Biochemist: What is the target, and where does the antibody sit on it?

Structural biologist: It is a DUF2188 domain-containing protein from Mycobacteriaceae, possibly just one domain of it. The site combines the C-terminal helix and tail with the N-terminal segment and a nearby loop. Every structure and outcome here comes from computer prediction, with no binding measured.

Biochemist: The target sequence is MSRPDINAGAWYLRARPDGSWDVCEPTTGEAYARVTGDPETGELRVSGDPIAGEAGAEAVRRFLRQFVP

The starting antibody Fv is VH: EVQLVESGGGLVQPGGSLRLSCAASGYTIGDHIMNWVRQAPGKGLEWVGMIFPLMDIKRYNQKFKDRFTISVDKSKNTLYLQMNSLRAEDTAVYYCARIDSLNPEGSFAYWGQGTLVTVSS VL: DIQMTQSPSSLSASVGDRVTITCRASKTIDDELAWYQQKPGKAPKLLIYSASTLQSGVPSRFSGSGSGTDFTLTISSLQPEDFATYYCQQGYSNPATFGQGTKVEIK

The two are predicted to dock like this:
Amino acid sequence: MSRPDINAGAWYLRARPDGSWDVCEPTTGEAYARVTGDPETGELRVSGDPIAGEAGAEAVRRFLRQFVP
Amino acid sequence: EVQLVESGGGLVQPGGSLRLSCAASGYTIGDHIMNWVRQAPGKGLEWVGMIFPLMDIKRYNQKFKDRFTISVDKSKNTLYLQMNSLRAEDTAVYYCARIDSLNPEGSFAYWGQGTLVTVSS
Amino acid sequence: DIQMTQSPSSLSASVGDRVTITCRASKTIDDELAWYQQKPGKAPKLLIYSASTLQSGVPSRFSGSGSGTDFTLTISSLQPEDFATYYCQQGYSNPATFGQGTKVEIK
């Protein structure tokens, strides 16, 4: 599943081949959380660091909302 | 430099078909959300639909779903709008538009100059 | 669909006036509201996105405010080149929708 990377300001969301995003610190590239989302429903799953995870989820939610029917 | 150039507009009879093109340059069209927006003469703006080739997603304003089809030819870096069963109310300038890459929400930073479609007997 | 209602439909103002245009969404769109300027025969030009963020190259006399359902575009000191029609647009959900437009005439 191809997904674009997402620039979320303080975080950089790097797309993975399985359609999830790693929530990365932009200076180091280190992943602190992971977000998975469904473009048909807008539903998300989040794992990892709670702070990075919530920021990543917000960014993915905004991104996917434009595709939800 | 991002540039969008629409073409293919013209005069068509009701019930006819027309394919519009939007040639993109300065970026790879397959990696971005591309949109069609129209404007009837003297009227406001109306979103027609979008394609995001990277995720294999198409979305249409339901008012056009059965008559209009959006597609991309990646080898030509070109967006298309196929319009069938045209009606007088489809008379409008048709624009292609792209979302700003620095702003992931759906605002349109790049527009072509538009191409006029006139549906008349 | 989220309906966007602009007010007023048209206005006339003098150079130097403060101009305010409002836009109301039929349900919350958070801050996902854009403003466009369109001159006759031209494509729309993005002025403001995310309700209040000024697009690069747009004069600082343009500003936007609001969140949720009520939004405002302000031109702090109207200039002759600001004669145009202005549209708001929500990018929150499909279909993207636009307000009906506000025609600003310089008098």
């Amino acid at each position: 599943m191809s997904r674009p990377d997402i620039n979320a300001g303080a975080w950089y969301l790097r797309a993975r081949p399985d359609g999830s995003w790693d929530v990365c610190e932009p200076t180091t590239g280190e992943a602190y959380a992971r977000v998975t989302g469904d473009p048909e429903t807008g539903e998300l799953r989040v794992s990892g660091d709670p702070i990075a995870g919530e920021a990543g989820a917000e960014a993915v939610r905004r991104f996917l909302r434009q595709f939800v029917p | 430099e991002v540039q969008l150039v629409e073409s293919g507009g013209g005069l068509v009879q009701p019930g006819g078909s027309l394919r519009l093109s939007c040639a993109a340059s300065g970026y790879t069209i397959g990696d971005h959300i591309m949109n069609w927006v129209r404007q009837a003469p003297g009227k406001g703006l109306e979103w027609v639909g979008m394609i995001f080739p990277l995720m294999d997603i198409k979305r249409y304003n339901q008012k056009f779903k059965d008559r209009f089809t959006i597609s991309v030819d990646k080898s030509k870096n070109t967006l298309y709008l196929q319009m069938n069963s045209l009606r007088a109310e489809d008379t409008a300038v048709y624009y292609c538009a792209r979302i700003d890459s620095l702003n992931p929400e759906g605002s349109f930073a790049y527009w072509g100059q538009g191409t006029l479609v006139t549906v008349s007997s | 669909d989220i309906q966007m209602t602009q007010s007023p439909s048209s206005l006339s103002a003098s150079v130097g006036d403060r101009v305010t245009i409002t836009c109301r969404a039929s349900k919350t769109i958070d801050d996902e509201l854009a403003w466009y300027q369109q001159k006759p025969g031209k494509a729309p030009k993005l002025l403001i996105y995310s309700a209040s963020t000024l697009q690069s190259g747009v004069p600082s006399r343009f500003s936007g405010s609001g969140s949720g359902t009520d939004f405002t575009l302000t031109i702090s000191s109207l200039q002759p080149e600001d004669f145009a029609t202005y549209y708001c647009q929500q990018g929150y959900s499909n279909p993207a929708t636009f307000g009906q437009g506000t025609k600003v005439e310089i008098k």

Numbering runs sequentially along each chain. HC and LC mark the antibody's heavy and light chain residues, and unmarked residues are the target's. In the opening round, how would HC N103P/P104Y change the interaction?

Structural biologist: It is predicted to strengthen it, so both changes carry forward. In CDR-H3, HC P104 makes a backbone hydrogen bond to Q66, whereas the tyrosine instead packs against P4 and F63. HC N103 has no stable contact, and its proline replacement only grazes N7, while HC L102 now rests on N7. Added aromatic packing and a stiffer loop could both help, but their effects can't be separated.

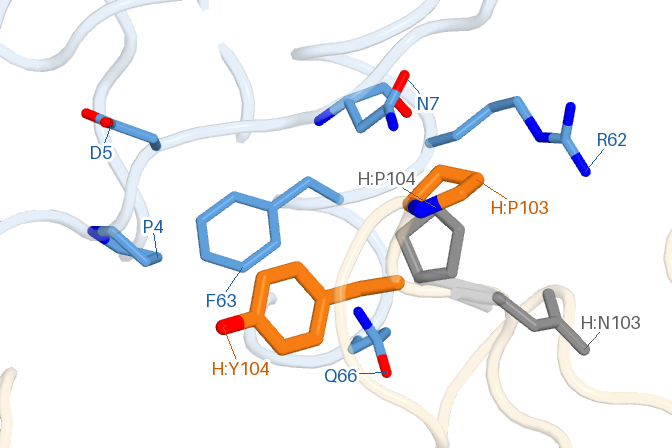
HC N103P/P104Y near target P4, N7, F63 and Q66, with old side chains gray, new ones orange and target residues blue. Only one of the repeated predictions is pictured each time, with dashes for its possible hydrogen bonds; a bond that most other predictions lack is treated as absent in the text.

Biochemist: Does HC F52P give better affinity than the running best?

Structural biologist: No, far poorer predicted affinity. HC F52 in CDR-H2 lies against P4, F63 and F67, and with proline the complex has no reliable pose. Proline probably cannot cover that hydrophobic patch and may distort the loop.

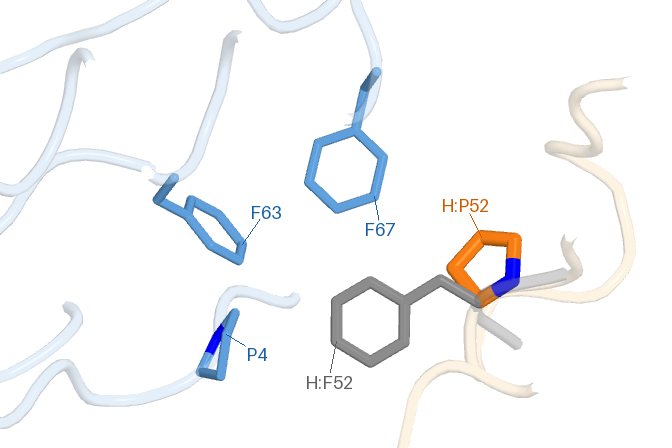
HC F52P laid onto the earlier design's pose, beside target P4, F63 and F67.

Biochemist: Could LC E32V give a tighter hold on the target?

Structural biologist: No, the modelled hold stays similar, and glutamate remains. LC E32 in CDR-L1 forms salt bridges with R62 and R65, while valine just brushes R65. Those bridges seem to add little overall, perhaps because pairing charges costs them their surrounding water.

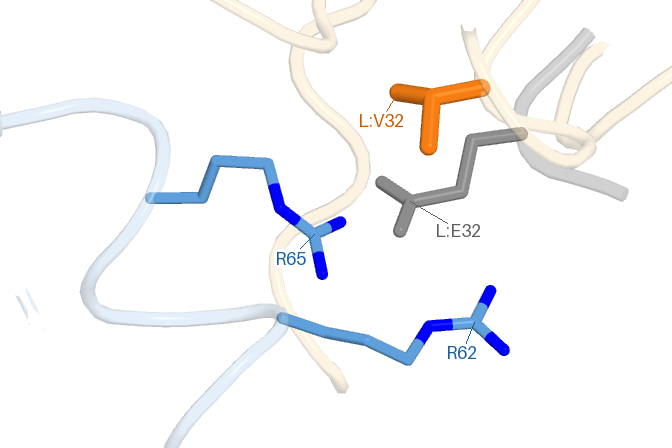
LC E32V beside target R62 and R65.

Biochemist: How does the LC N94V variant stack up against the running best?

Structural biologist: Ahead of it in predicted binding, so valine is kept. The CDR-L3 asparagine hydrogen-bonds to the backbone of Q66. Valine packs against F67 and V68 and makes a backbone-to-backbone hydrogen bond with V68, while LC S93 meets P69. A nonpolar side chain appears to suit this hydrophobic tail.

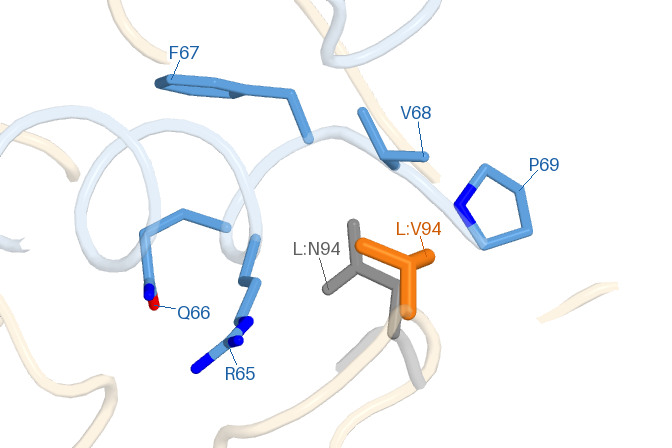
LC N94V beside target Q66, F67, V68 and P69.

Biochemist: Does the HC F52Y/E105D variant outperform the running best?

Structural biologist: Yes, it is predicted to bind better, and both changes stay. Tyrosine preserves the ring's packing on P4, F63 and F67. In CDR-H3, HC E105 skims R62 and the shorter aspartate skims Q66, while LC S93 leaves P69. The contacts don't explain the gain or show which change supplies it.

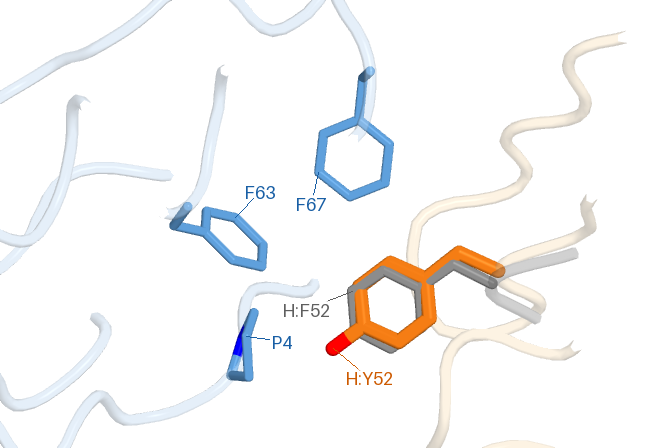
HC F52Y against target P4, F63 and F67.

Biochemist: Does HC M55F bring about stronger binding?

Structural biologist: No, predicted binding weakens sharply. This CDR-H2 methionine packs against R3, P39 and F63. Phenylalanine adds M1 and F67, and the backbone of LC G91 gains a hydrogen bond to Q66. However, HC Y52 loses P4, HC L54 loses R3, and HC R59 loses its salt bridge with E40. The rigid ring probably displaces neighbours that flexible methionine accommodates.

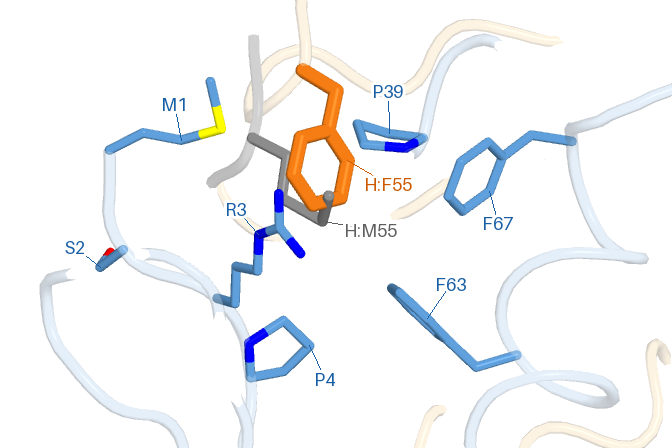
HC M55F among target M1, R3, P39, F63 and F67.

Biochemist: How would HC L54G with LC G91S change the interaction?

Structural biologist: It is expected to weaken it greatly. HC L54 in CDR-H2 covers S2, R3 and P4, whereas glycine offers only a backbone hydrogen bond with S2. In CDR-L3, LC G91 grazes Q66, and serine grazes R65 and Q66. Lost leucine packing is a plausible cause, but the serine may also contribute.

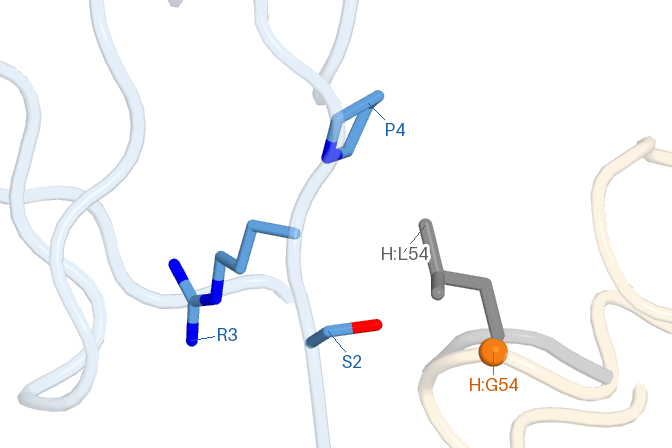
HC L54G beside target S2, R3 and P4.

Biochemist: Does HC I99T give better affinity than the running best?

Structural biologist: Yes, better computed affinity, and threonine carries forward. Both residues make only glancing contact with Q66 from the base of CDR-H3, but HC Y104 now packs against I6. The benefit may be indirect, with the smaller, polar side chain letting the loop settle differently.

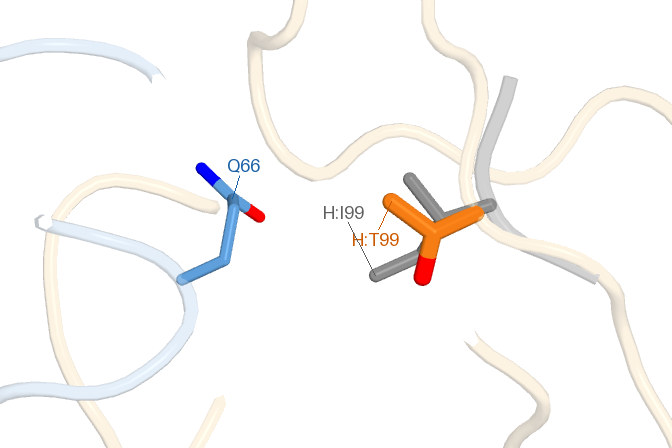
HC I99T near target Q66.

Biochemist: Could LC G91L give a tighter hold?

Structural biologist: No, a much looser predicted hold. Glycine lightly touches Q66, but leucine finds no lasting target contact. HC I33 in CDR-H1 loses its packing on Q66, although HC R59 gains some on F67. This position may need glycine's small size or backbone freedom, which would also fit the serine-containing variant.

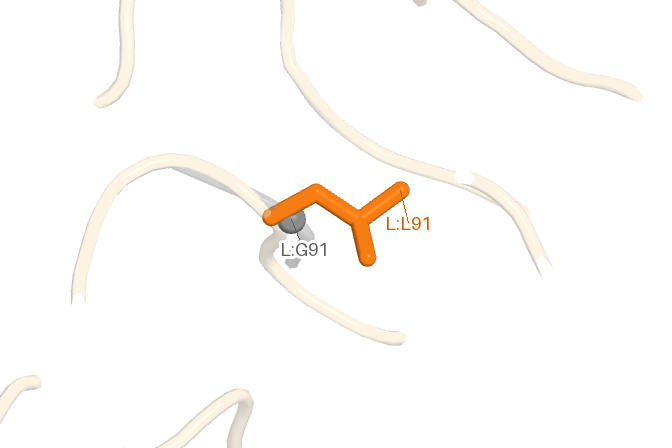
LC G91L, with no target residue near enough to draw.

Biochemist: How does HC G106Q with LC E32Q stack up against the running best?

Structural biologist: Behind it in modelled binding. HC G106 in CDR-H3 hardly reaches Q66, while glutamine packs against it. LC Q32 trades the glutamate's salt bridges for packing on R62 and a hydrogen bond to R65. HC D105 gains a salt bridge with R62, and HC L54 loses R3. Since valine was tolerated at LC 32, added bulk at HC 106 is a suspect, though neither change is tested alone.

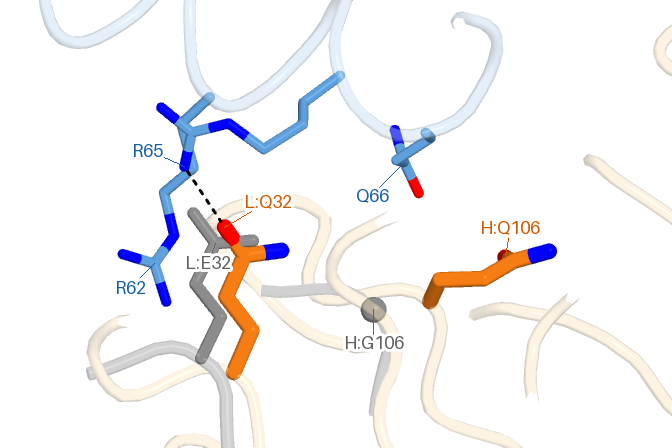
HC G106Q and LC E32Q beside target R62, R65 and Q66.

Biochemist: Does the LC E32K variant outperform the running best?

Structural biologist: No, it is predicted to bind far worse. Glutamate pairs with R62 and R65, but lysine leaves no dependable pose. Those arginines probably repel a positive charge, even though they tolerate neutral valine.

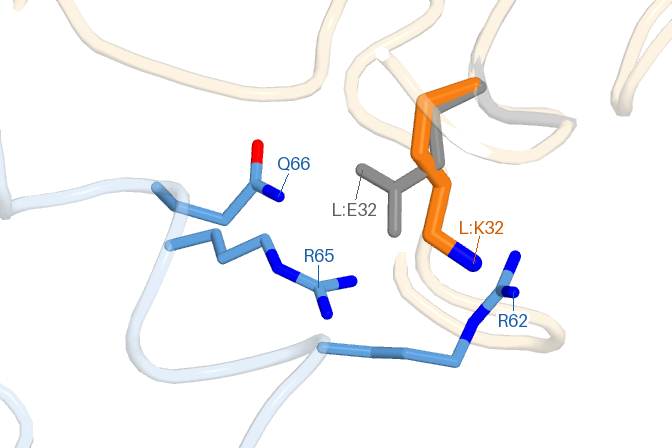
LC E32K laid onto the earlier design's pose, near target R62, R65 and Q66.

Biochemist: Does HC M50F bring about stronger binding?

Structural biologist: No, computed binding weakens. Both side chains pack against F67 from CDR-H2, but with phenylalanine, LC V94 loses its packing on F67 and V68. The ring may crowd the space where both chains meet the target's tail.

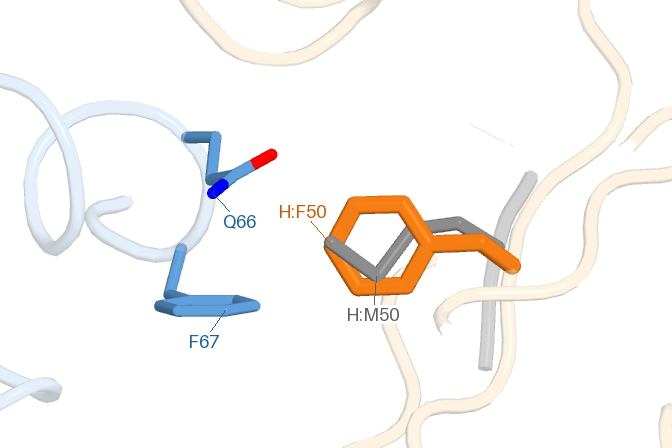
HC M50F beside target Q66 and F67.

Biochemist: How would HC R59K with LC V94A change the interaction?

Structural biologist: It is predicted to weaken it severely. HC R59 in CDR-H2 forms a salt bridge with E40 and a hydrogen bond to the backbone of F67, while lysine merely packs on F67. Alanine gives up valine's packing and backbone bond at the tail, just brushing R65 and Q66. A new backbone hydrogen bond from LC G91 to Q66 evidently doesn't compensate. Either change could account for the drop.

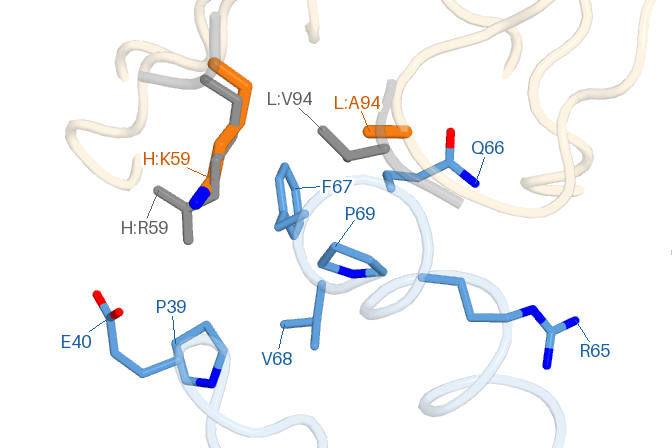
HC R59K and LC V94A near target E40, R65, Q66, F67 and V68.

Biochemist: Does LC Y92F give better affinity than the running best?

Structural biologist: No, about equal predicted affinity, so tyrosine stays. Either ring in CDR-L3 lies against R65, suggesting that the hydroxyl matters little.

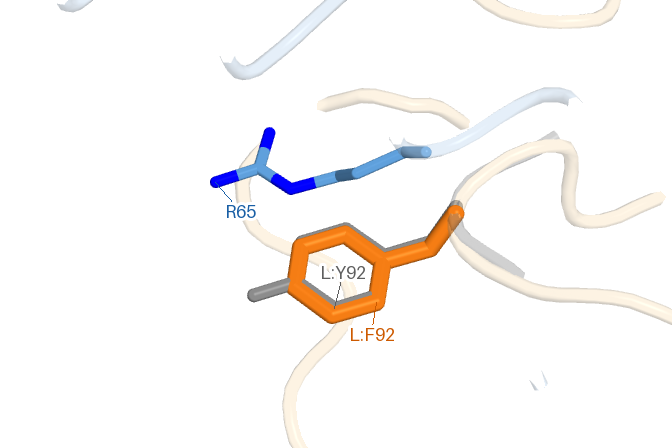
LC Y92F against target R65.

Biochemist: Could HC R59S give a tighter hold?

Structural biologist: No, the modelled hold is far looser. Serine loses the arginine's bonds to E40 and F67 and makes no stable contact. HC M55 also loses P39, LC V94 loses packing on V68, and LC D30 leaves its salt bridge with R65 to sit near the like-charged E58. Arginine's long reach and branched, charged tip seem to anchor the wider interface.

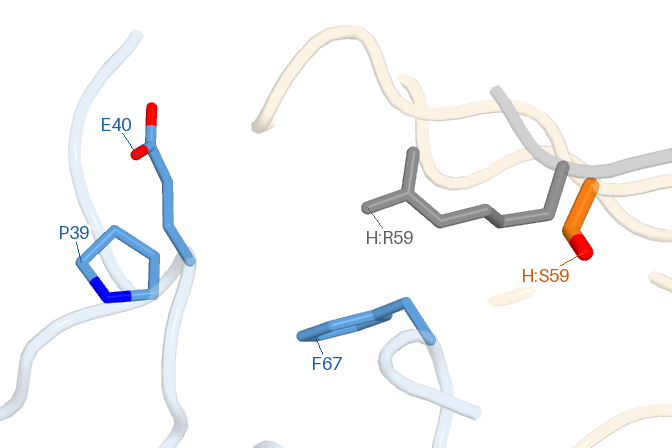
HC R59S near target P39, E40 and F67.

Biochemist: Which design comes out best overall?

Structural biologist: The one with HC F52Y/I99T/N103P/P104Y/E105D and LC N94V. Its predicted binding is far better than the starting design's, and its interface is modelled with confidence.

Its sequence is VH: EVQLVESGGGLVQPGGSLRLSCAASGYTIGDHIMNWVRQAPGKGLEWVGMIYPLMDIKRYNQKFKDRFTISVDKSKNTLYLQMNSLRAEDTAVYYCARTDSLPYDGSFAYWGQGTLVTVSS VL: DIQMTQSPSSLSASVGDRVTITCRASKTIDDELAWYQQKPGKAPKLLIYSASTLQSGVPSRFSGSGSGTDFTLTISSLQPEDFATYYCQQGYSVPATFGQGTKVEIK

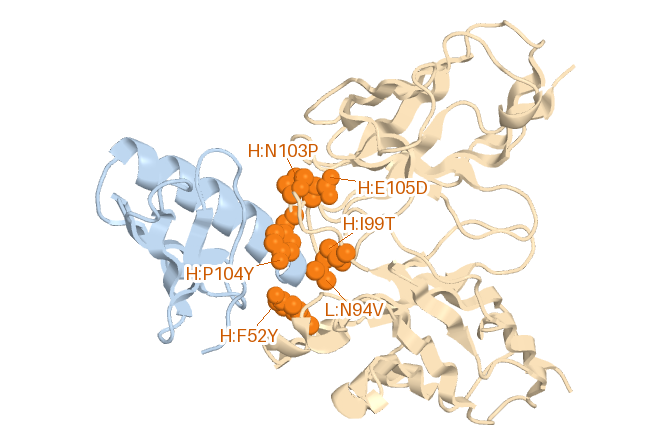
The whole final complex, with the target pale blue, the binder pale orange and side chains that differ from the start as orange spheres.

Biochemist: So what does this target want from a binder?

Structural biologist: The predictions favor well-fitted hydrophobic cover around P4, F63 and F67. That means an aromatic ring at HC 52, flexible methionines at HC 50 and 55, and valine at LC 94 against F67 and V68. HC I33, L54 and I57 extend that cover, while HC L102 and Y104 reach N7, I6 and F63, though none of these is tested alone. Threonine is preferred to isoleucine at HC 99.

They also favor arginine at HC 59, linking E40 to the backbone of F67. Acidic LC D30, D31 and E32 face R62 and R65, although valine serves about as well at LC 32, and either tyrosine or phenylalanine suits LC 92.

The changes they disfavor are positive charge at LC 32, proline at HC 52, phenylalanine at HC 50 or 55, a short side chain at HC 59 and bulk at LC 91. An added contact is a poor bargain when it appears to cost the neighbours theirs.